Side-chain substitutions in an antibody Fv against an outer membrane efflux protein

The starting design was an antibody Fv set against a helical surface of an outer membrane efflux protein from Pseudomonadota. The target sequence may represent just one domain of that protein. All structures and binding effects described here were predicted by a model, and experiments might show otherwise.

Target sequence: MPDAELQVAQNVWINYQGLKVSAENLRISLEIVESAQEAFDASESRYQKGVAAILEVITTQTALANAQQQRIQALAGWQNARIQLAASVGSLDLSTLH

Starting design: VH: EVQLQQSGVELVRAGSSVKMSCKASGYAFTKHIMNWVKQRPGQGLEWIGYNYAGRDEIAYNEKFKGKTTLTVDKSSSTAYMQLRSLTSEDSAVYFCARQTALPEEPIFLYWGQGTTLTVSS VL: DIQMTQIPSSLSASLGDRVSISCRASQDISFYLNWYQQKPDGTIKLLIYFAEISPSGVPSRFSGSGSGTDYSLTISNLEQEDIATYFCQQGYTSSPTFGGGTKLEIK

Predicted complex (target, then binder):
């Protein structure tokens, strides 16, 4: 194989792996938000019943906010990975003109 | 384990009203949006509306505003849908569906088993 | 409202086949496209969200793709349990809408 075609094919493979990782991160980030929401809801209930300290509520609220931010970052990372894969596929098409 | 248990089959006369239920368990009822969906025989799915119990927020598809009333009982973690002035067009299976914890993303993660409504003349 | 057009309305295939179901939105929905499976007993579950992301427990033979207005669900290595009706749904607006469904039968 010509070196240029091999390098483009390697870039497509790398970007495909990056897309797979970013998709898994996006899936996991939704599960983390769900779990953090449940933990916050439970701590809030225990606080209202007088069996948990306000620190537990603040701690779980902070974890929920962090989970929500992680999802936003995962969504952006996944969208970027889709763009990078599409660009690398377009370069492969150009490299095979002849 | 998240479960949505819907009330049983309804056979009712045209012109009457019916109220069906969706009992939720396995999650914090007030922290998630509950949606309702209609499926007529041999047809697709149609979104009716939602109730966000923790915010006392209700939204309706415009097509259903005059037909339906969505309510909740927070103490029993139960959502209700009432249909009034029933016609044969209301004969369908009705589903409740819990959205993910993200209110701006209507992804229906958990579904009830459906309540079949048959309206007779 | 965003109209969702699903093609085909019904589909007959053999075990082990690879099939695809098309879903077209009346406007760009920016990957906010979900797929659901309704078994013959009427039960519904989420298969795919954000056009291509699989929740835990969904077999890898189900995959989603597409962008803009055109999306597809692909089922590889069809199994008997895949007998179902499949629906797409846009989640781009606050008023979600569904495709008309694709009934899959195994011959």
């Amino acid at each position: 194989m010509p070196d240029a075609e091999l390098q483009v094919a390697q870039n497509v493979w790398i970007n495909y792996q990056g897309l797979k990782v970013s998709a898994e991160n996006l899936r996991i980030s939704l599960e983390i938000v769900e779990s953090a929401q449940e933990a916050f809801d439970a701590s809030e209930s225990r606080y209202q019943k007088g069996v948990a300290a306000i620190l537990e509520v603040i701690t779980t609220q902070t974890a929920l906010a962090n989970a929500q931010q992680q999802r936003i970052q995962a969504l952006a990372g996944w969208q970027n990975a889709r763009i990078q894969l599409a660009a690398s596929v377009g370069s492969l098409d150009l490299s095979t003109l002849h | 384990e998240v479960q949505l248990q819907q009330s049983g089959v309804e056979l009712v006369r045209a012109g009457s009203s019916v109220k069906m239920s969706c009992k939720a368990s396995g999650y914090a009822f007030t922290k998630h949006i509950m949606n309702w969906v209609k499926q007529r025989p041999g047809q697709g799915l149609e979104w009716i509306g939602y109730n966000y119990a923790g915010r006392d927020e209700i939204a309706y598809n415009e097509k259903f505003k005059g037909k339906t009333t969505l309510t909740v009982d927070k103490s029993s973690s139960t959502a209700y849908m009432q249909l009034r002035s029933l016609t044969s067009e209301d004969s369908a299976v009705y589903f409740c569906a819990r959205q993910t914890a993200l209110p701006e993303e209507p992804i229906f993660l958990y579904w009830g088993q459906g309540t079949t409504l048959t309206v007779s003349s | 409202d965003i109209q969702m057009t699903q093609i085909p309305s019904s589909l007959s295939a053999s075990l082990g086949d690879r099939v695809s179901i098309s879903c077209r939105a009346s406007q760009d929905i920016s990957f906010y496209l979900n797929w659901y499976q309704q078994k013959p007993d009427g039960t519904i579950k989420l298969l795919i969200y954000f056009a291509e992301i699989s929740p835990s427990g969904v077999p890898s033979r189900f995959s989603g793709s597409g962008s803009g207005t055109d999306y597809s669900l692909t089922i590889s290595n069809l199994e008997q349990e895949d007998i179902a009706t499949y629906f797409c749904q846009q989640g781009y607006t606050s008023s979600p809408t569904f495709g008309g469904g694709t009934k899959l039968e195994i011959k």

Numbering ran sequentially along each chain rather than by an antibody convention. Residues marked heavy or light belonged to the Fv.

At the outset, CDR-H3 made salt bridges from heavy Arg98 to target Glu34 and from heavy Glu105 to target Arg71. The backbone of heavy Ala101 hydrogen-bonded to target Glu34, while heavy Thr100 and Leu102 rested on target Leu30 and Arg71, respectively. In CDR-H1, heavy Ala28 lay against target Asp41.

Light Phe31, Phe50, Glu52 and Ile53 gathered around target Trp78 and its neighbours, with light Glu52 forming a hydrogen bond to the tryptophan and a salt bridge to target Arg82. Light Tyr49 met target Leu30, and light Ser56 hydrogen-bonded to target Arg27 and Glu31. A script chose the substitutions, making each on the best design so far, called the template.

1. The first variant carried heavy Gly54Tyr, in CDR-H2, where the glycine had no lasting contact with the target. The modelled interface improved, and the variant became the template. The tyrosine found no regular partner either, so the contacts did not explain the gain. Replacing a flexible glycine may have restricted the shapes open to the loop.

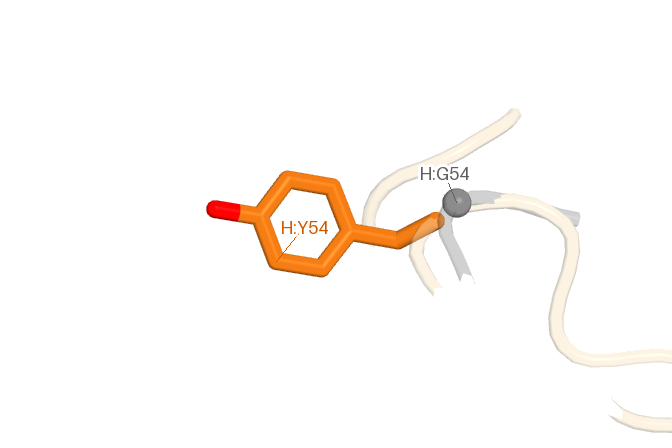
Heavy Gly54Tyr is shown with the old binder laid onto the new pose, the old residue gray and the new orange; target residues, blue in these close-ups, are here too distant to be drawn. Throughout, dashed lines are the polar contacts of just the one model drawn; the text goes by what most predictions agree on, which may be fewer bonds.

2. Light Ala51Val enlarged a CDR-L2 residue that had made no steady contact with the target. The substitution was predicted to improve binding and was carried forward. The valine only grazed target Arg82, so the benefit may have come partly from its branched, nonpolar side chain supporting the loop between light Phe50 and Glu52.

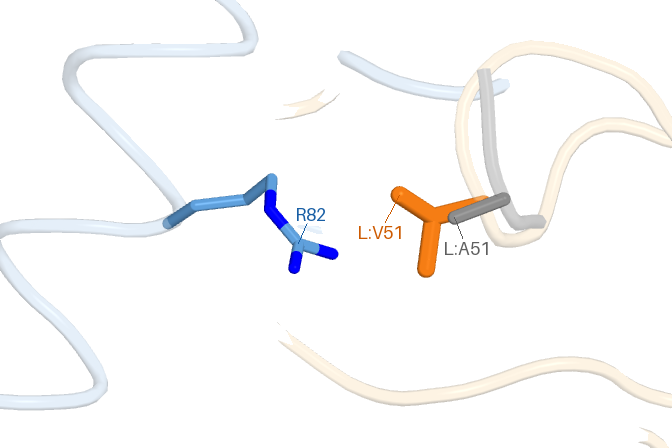
Light Ala51Val is shown beside target Arg82.

3. Light Tyr49Ala removed a framework aromatic ring that had rested on target Leu30. The modelled interaction got weaker, and the template kept its tyrosine. Alanine had no persistent contact with the target. Its methyl group was presumably too short to cover the leucine, leaving a nonpolar patch less well buried.

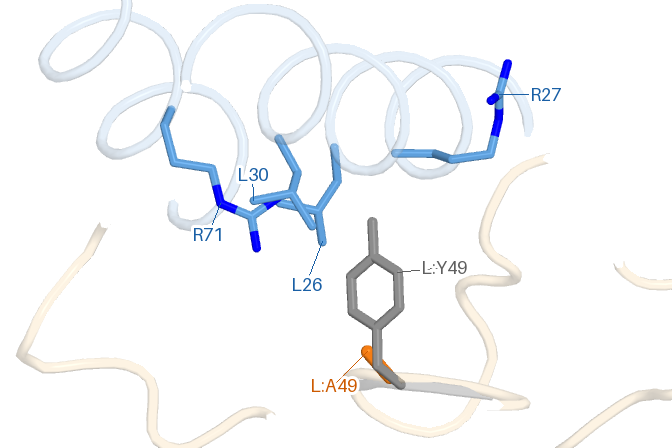
Light Tyr49Ala is shown with target Leu26, Arg27, Leu30 and Arg71.

4. In CDR-L2, light Ser54Thr added a methyl group to a residue that had just brushed target Arg27. Predicted binding was essentially unchanged, and the serine stayed. Threonine made the same marginal contact, which suggested that the extra branch had little to engage.

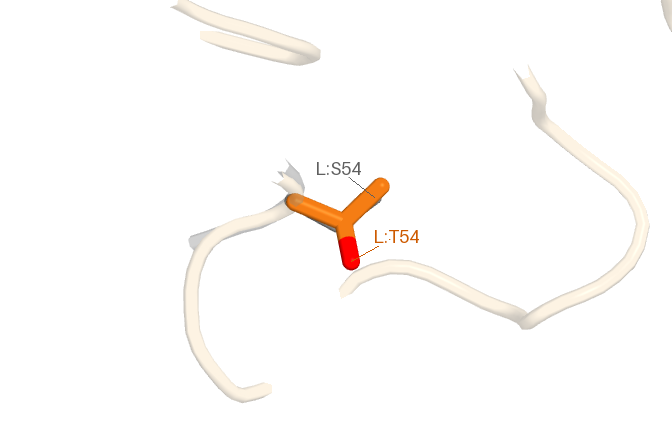
Light Ser54Thr is shown with no target residue near enough to be drawn.

5. Light Val51Glu put an acidic side chain in place of the valine that had grazed target Arg82. By the model, this variant was far less likely to bind, and the valine was retained. The Fv could no longer be placed on the target with confidence, so no new contacts could be assigned. Although glutamate can pair with arginine, a charge here may have been costly to bury or repelled by the adjacent light Glu52. Either reading fitted the better showing of both alanine and valine.

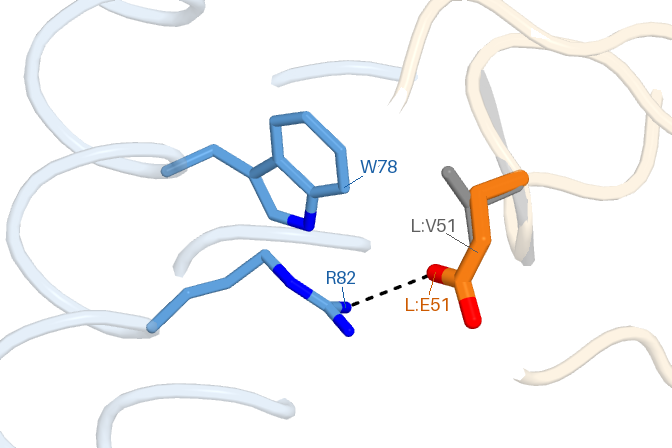
Light Val51Glu is shown with target Trp78 and Arg82.

6. Heavy His32Phe exchanged one ring for another in CDR-H1, where the histidine had made glancing contacts with target Glu34 and Gln37. The modelled interaction got stronger, and phenylalanine entered the template. The new ring packed against target Gln37. Glutamine offers methylene groups and a flat amide, and the larger, less polar ring probably covered that surface more effectively.

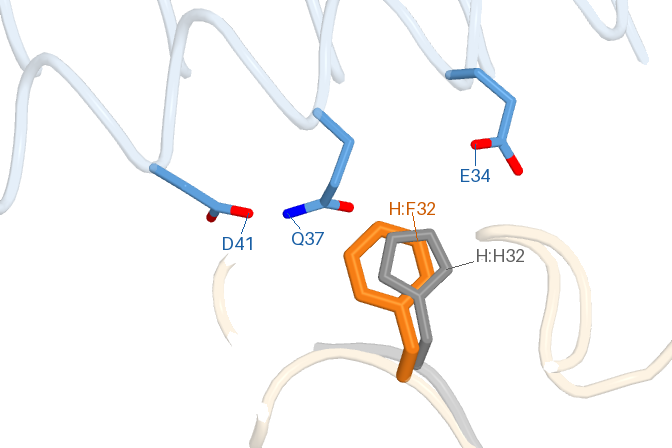
Heavy His32Phe is shown with target Glu34, Gln37 and Asp41.

7. Heavy Ala28Val added bulk to the CDR-H1 residue lying against target Asp41. The modelled interface was about as good as before, and the template was left alone. Valine lay against the same aspartate and reached nothing new. Two more methyl groups apparently had little to gain beside a small, charged partner.

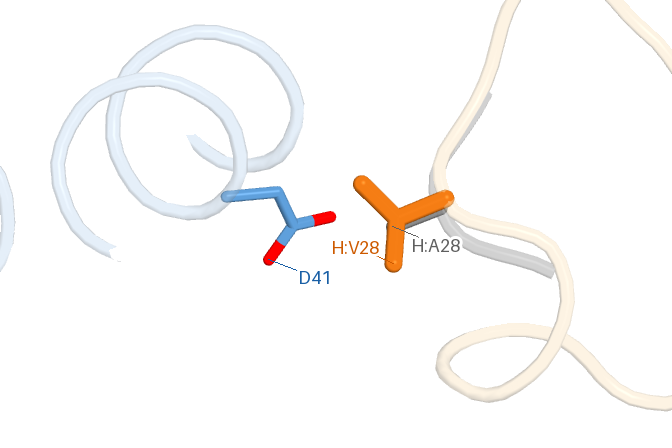
Heavy Ala28Val is shown beside target Asp41.

8. Light Phe50Leu replaced the CDR-L2 ring that had been seated against target Leu75 and Trp78. The modelled interface deteriorated, so the phenylalanine was kept. Leucine met target Leu26 instead, and light Ile53 also lost its packing against target Trp78. A new contact between heavy Leu102 and target Leu30 did not make up the difference. Hydrophobicity alone seemed insufficient here, with the broad aromatic ring probably fitting the surface around the tryptophan better.

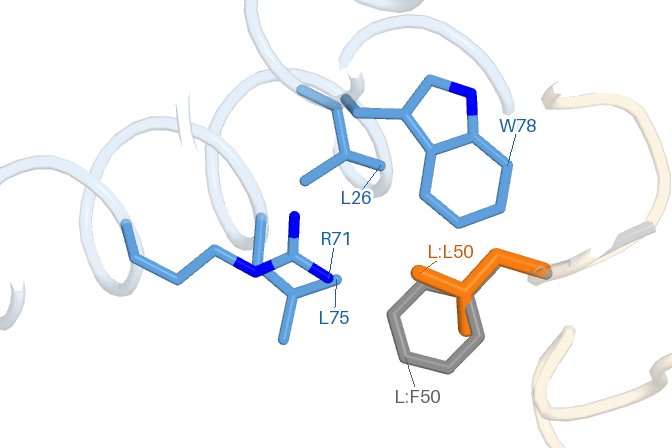
Light Phe50Leu is shown among target Leu26, Arg71, Leu75 and Trp78.

9. Light Ser54Leu placed a larger, nonpolar side chain where serine had skimmed target Arg27. By the model, the variant was about as likely to bind as the template, and it was not adopted. Leucine likewise only skimmed the arginine, while light Ile53 lost its packing on target Trp78. The similar results for serine, threonine and leucine pointed to a tolerant position, and the lost isoleucine contact appeared to cost little here.

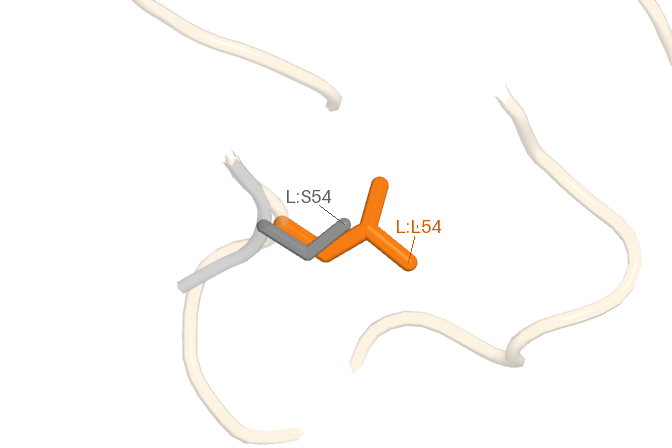
Light Ser54Leu is shown without target residues, none being close enough to draw.

10. Heavy Phe29Leu reduced the size of a CDR-H1 side chain that had no regular contact with the target. The modelled interface improved, and this variant became the new template. Leucine did not engage the target either, leaving the result without a direct explanation. This position commonly points into the antibody domain, so altered internal packing may have adjusted how nearby loop residues were presented.

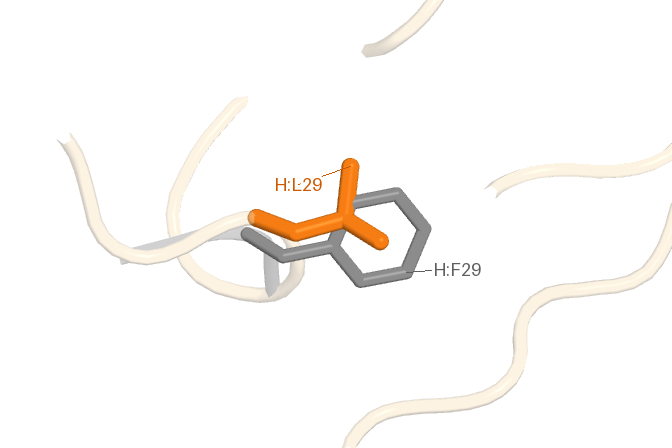
Heavy Phe29Leu is shown with no target residue within drawing distance.

11. Heavy Arg98Gly removed the side chain at the base of CDR-H3 that had formed a salt bridge with target Glu34. The substitution was predicted to impair binding severely, and the arginine remained. The model found no reliable arrangement for the complex. Loss of the charge pair was a likely cause, although glycine may also have loosened the loop, and this variant could not separate the two effects.

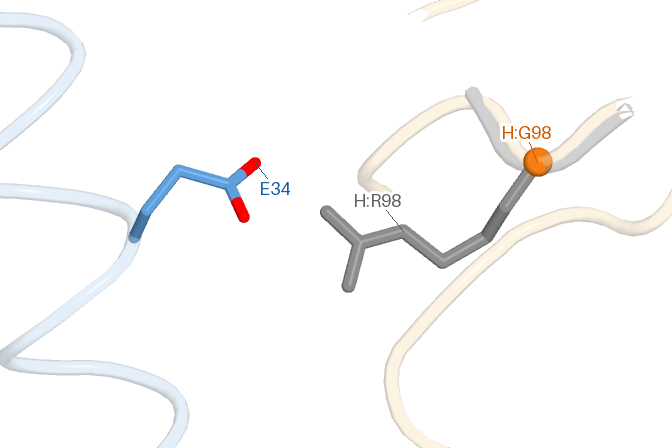
Heavy Arg98Gly is shown with target Glu34, the variant laid onto the earlier design's pose.

12. Heavy Ala28Val was tried again, now next to heavy Leu29, with the alanine still resting on target Asp41. Predicted binding hardly moved, and alanine stayed in the template. Valine simply preserved the contact with the aspartate. The altered neighbour had apparently created no use for the extra bulk.

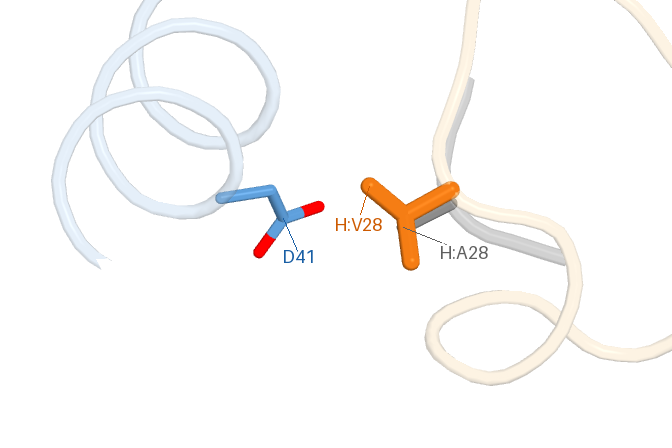
Heavy Ala28Val is shown with target Asp41.

13. Heavy Leu109His introduced a polar ring in CDR-H3, where leucine had lain against target Glu34. The modelled interaction got weaker, and the substitution was dropped. Histidine made no sustained contact with the target. Leucine may have suited the site by covering the glutamate's methylene groups and sheltering its salt bridge with heavy Arg98.

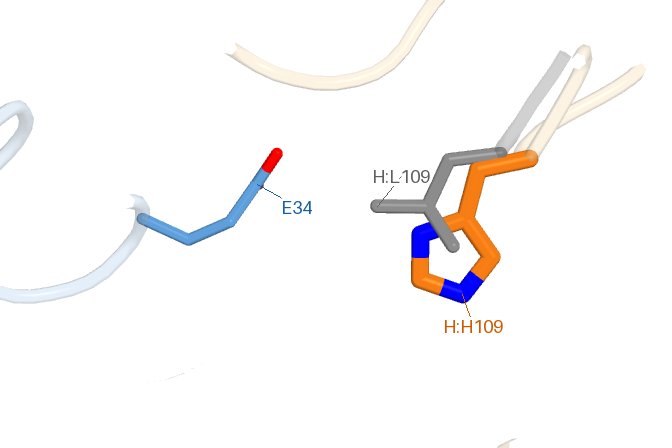
Heavy Leu109His is shown with target Glu34.

14. Heavy Tyr110Phe took the hydroxyl group from the next CDR-H3 residue, which had only just reached target Glu34. The modelled interface held about level, and the template kept tyrosine. Phenylalanine had no steady target contact, implying that neither the hydroxyl nor the faint touch had contributed much.

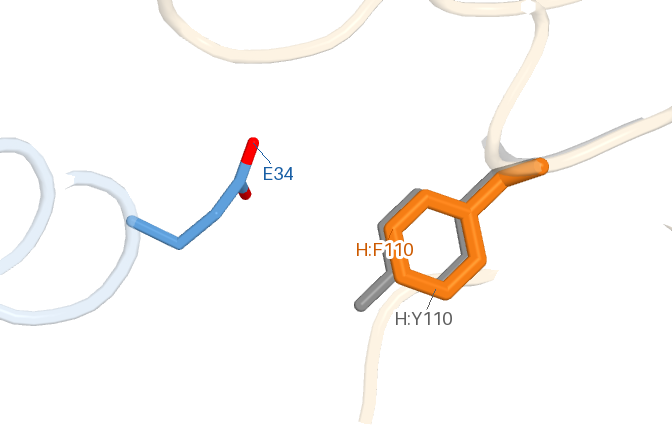
Heavy Tyr110Phe is shown with target Glu34.

15. Heavy Lys31Asn shortened and neutralised a CDR-H1 side chain that had packed against target Asp41 and formed salt bridges with both target Asp41 and Glu44. The variant was less likely to bind, by the model, and lysine was retained. Asparagine hydrogen-bonded to the aspartate, but the salt bridges were gone. This acidic patch appeared to favor a positive charge on a side chain long enough to reach both carboxylates.

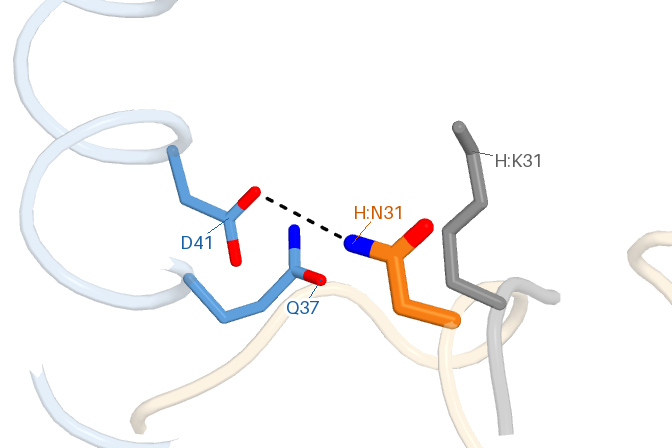
Heavy Lys31Asn is shown with target Gln37 and Asp41, the old binder laid onto the new pose.

16. Light Phe31Leu replaced a CDR-L1 ring that, in the template, had lain across target Leu75, Trp78 and Gln79. The modelled interaction was about equally strong, and the template stood. Leucine packed against target Trp78 and Arg82. Keeping the tryptophan covered while finding another neighbour may have offset the contacts it gave up.

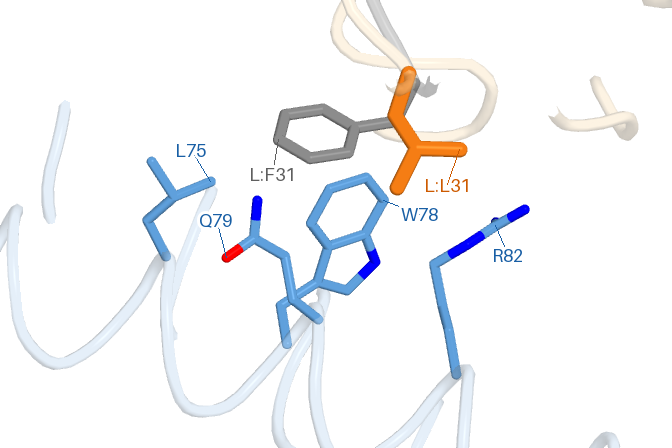
Light Phe31Leu is shown among target Leu75, Trp78, Gln79 and Arg82.

The best design overall was variant 10, which combined heavy Phe29Leu, His32Phe and Gly54Tyr with light Ala51Val. By the model it was far more likely to bind than the starting design, and its interface was predicted with confidence.

Final design: VH: EVQLQQSGVELVRAGSSVKMSCKASGYALTKFIMNWVKQRPGQGLEWIGYNYAYRDEIAYNEKFKGKTTLTVDKSSSTAYMQLRSLTSEDSAVYFCARQTALPEEPIFLYWGQGTTLTVSS VL: DIQMTQIPSSLSASLGDRVSISCRASQDISFYLNWYQQKPDGTIKLLIYFVEISPSGVPSRFSGSGSGTDYSLTISNLEQEDIATYFCQQGYTSSPTFGGGTKLEIK

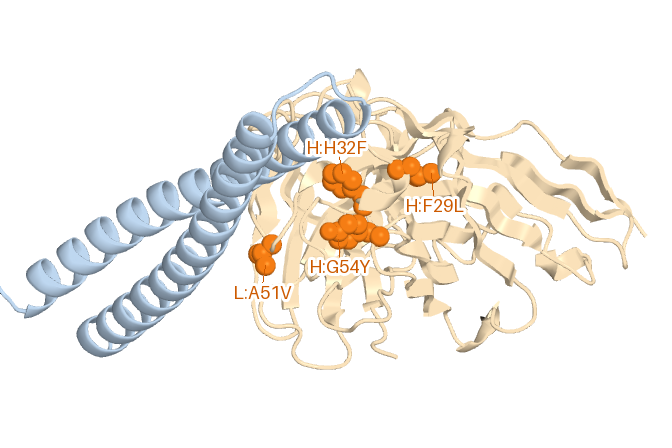
The whole final complex is shown with the target pale blue, the binder pale orange and the side chains that differ from the start as orange spheres.

The predictions favored a binder that met the target's acidic residues with long, positive side chains: heavy Arg98 at target Glu34, and heavy Lys31 at target Asp41 and Glu44. Beside these charge pairs they preferred nonpolar packing, from heavy Leu109 on target Glu34 and heavy Phe32 on target Gln37. On the hydrophobic part of the site they favored aromatic rings, with light Tyr49 over target Leu30 and light Phe50 against target Leu75 and Trp78, although either phenylalanine or leucine served at light position 31.

Where direct contact was slight or absent, the predictions preferred valine at light position 51, leucine at heavy position 29 and tyrosine at heavy position 54, possibly through loop shape. They were indifferent to the substitutions tried at heavy positions 28 and 110 and light position 54. What they disfavored was shortening the aromatic side chains at light positions 49 and 50, putting a polar ring at heavy position 109 or losing the charge of heavy Lys31, and above all removing the side chain of heavy Arg98 or placing an acidic residue at light position 51.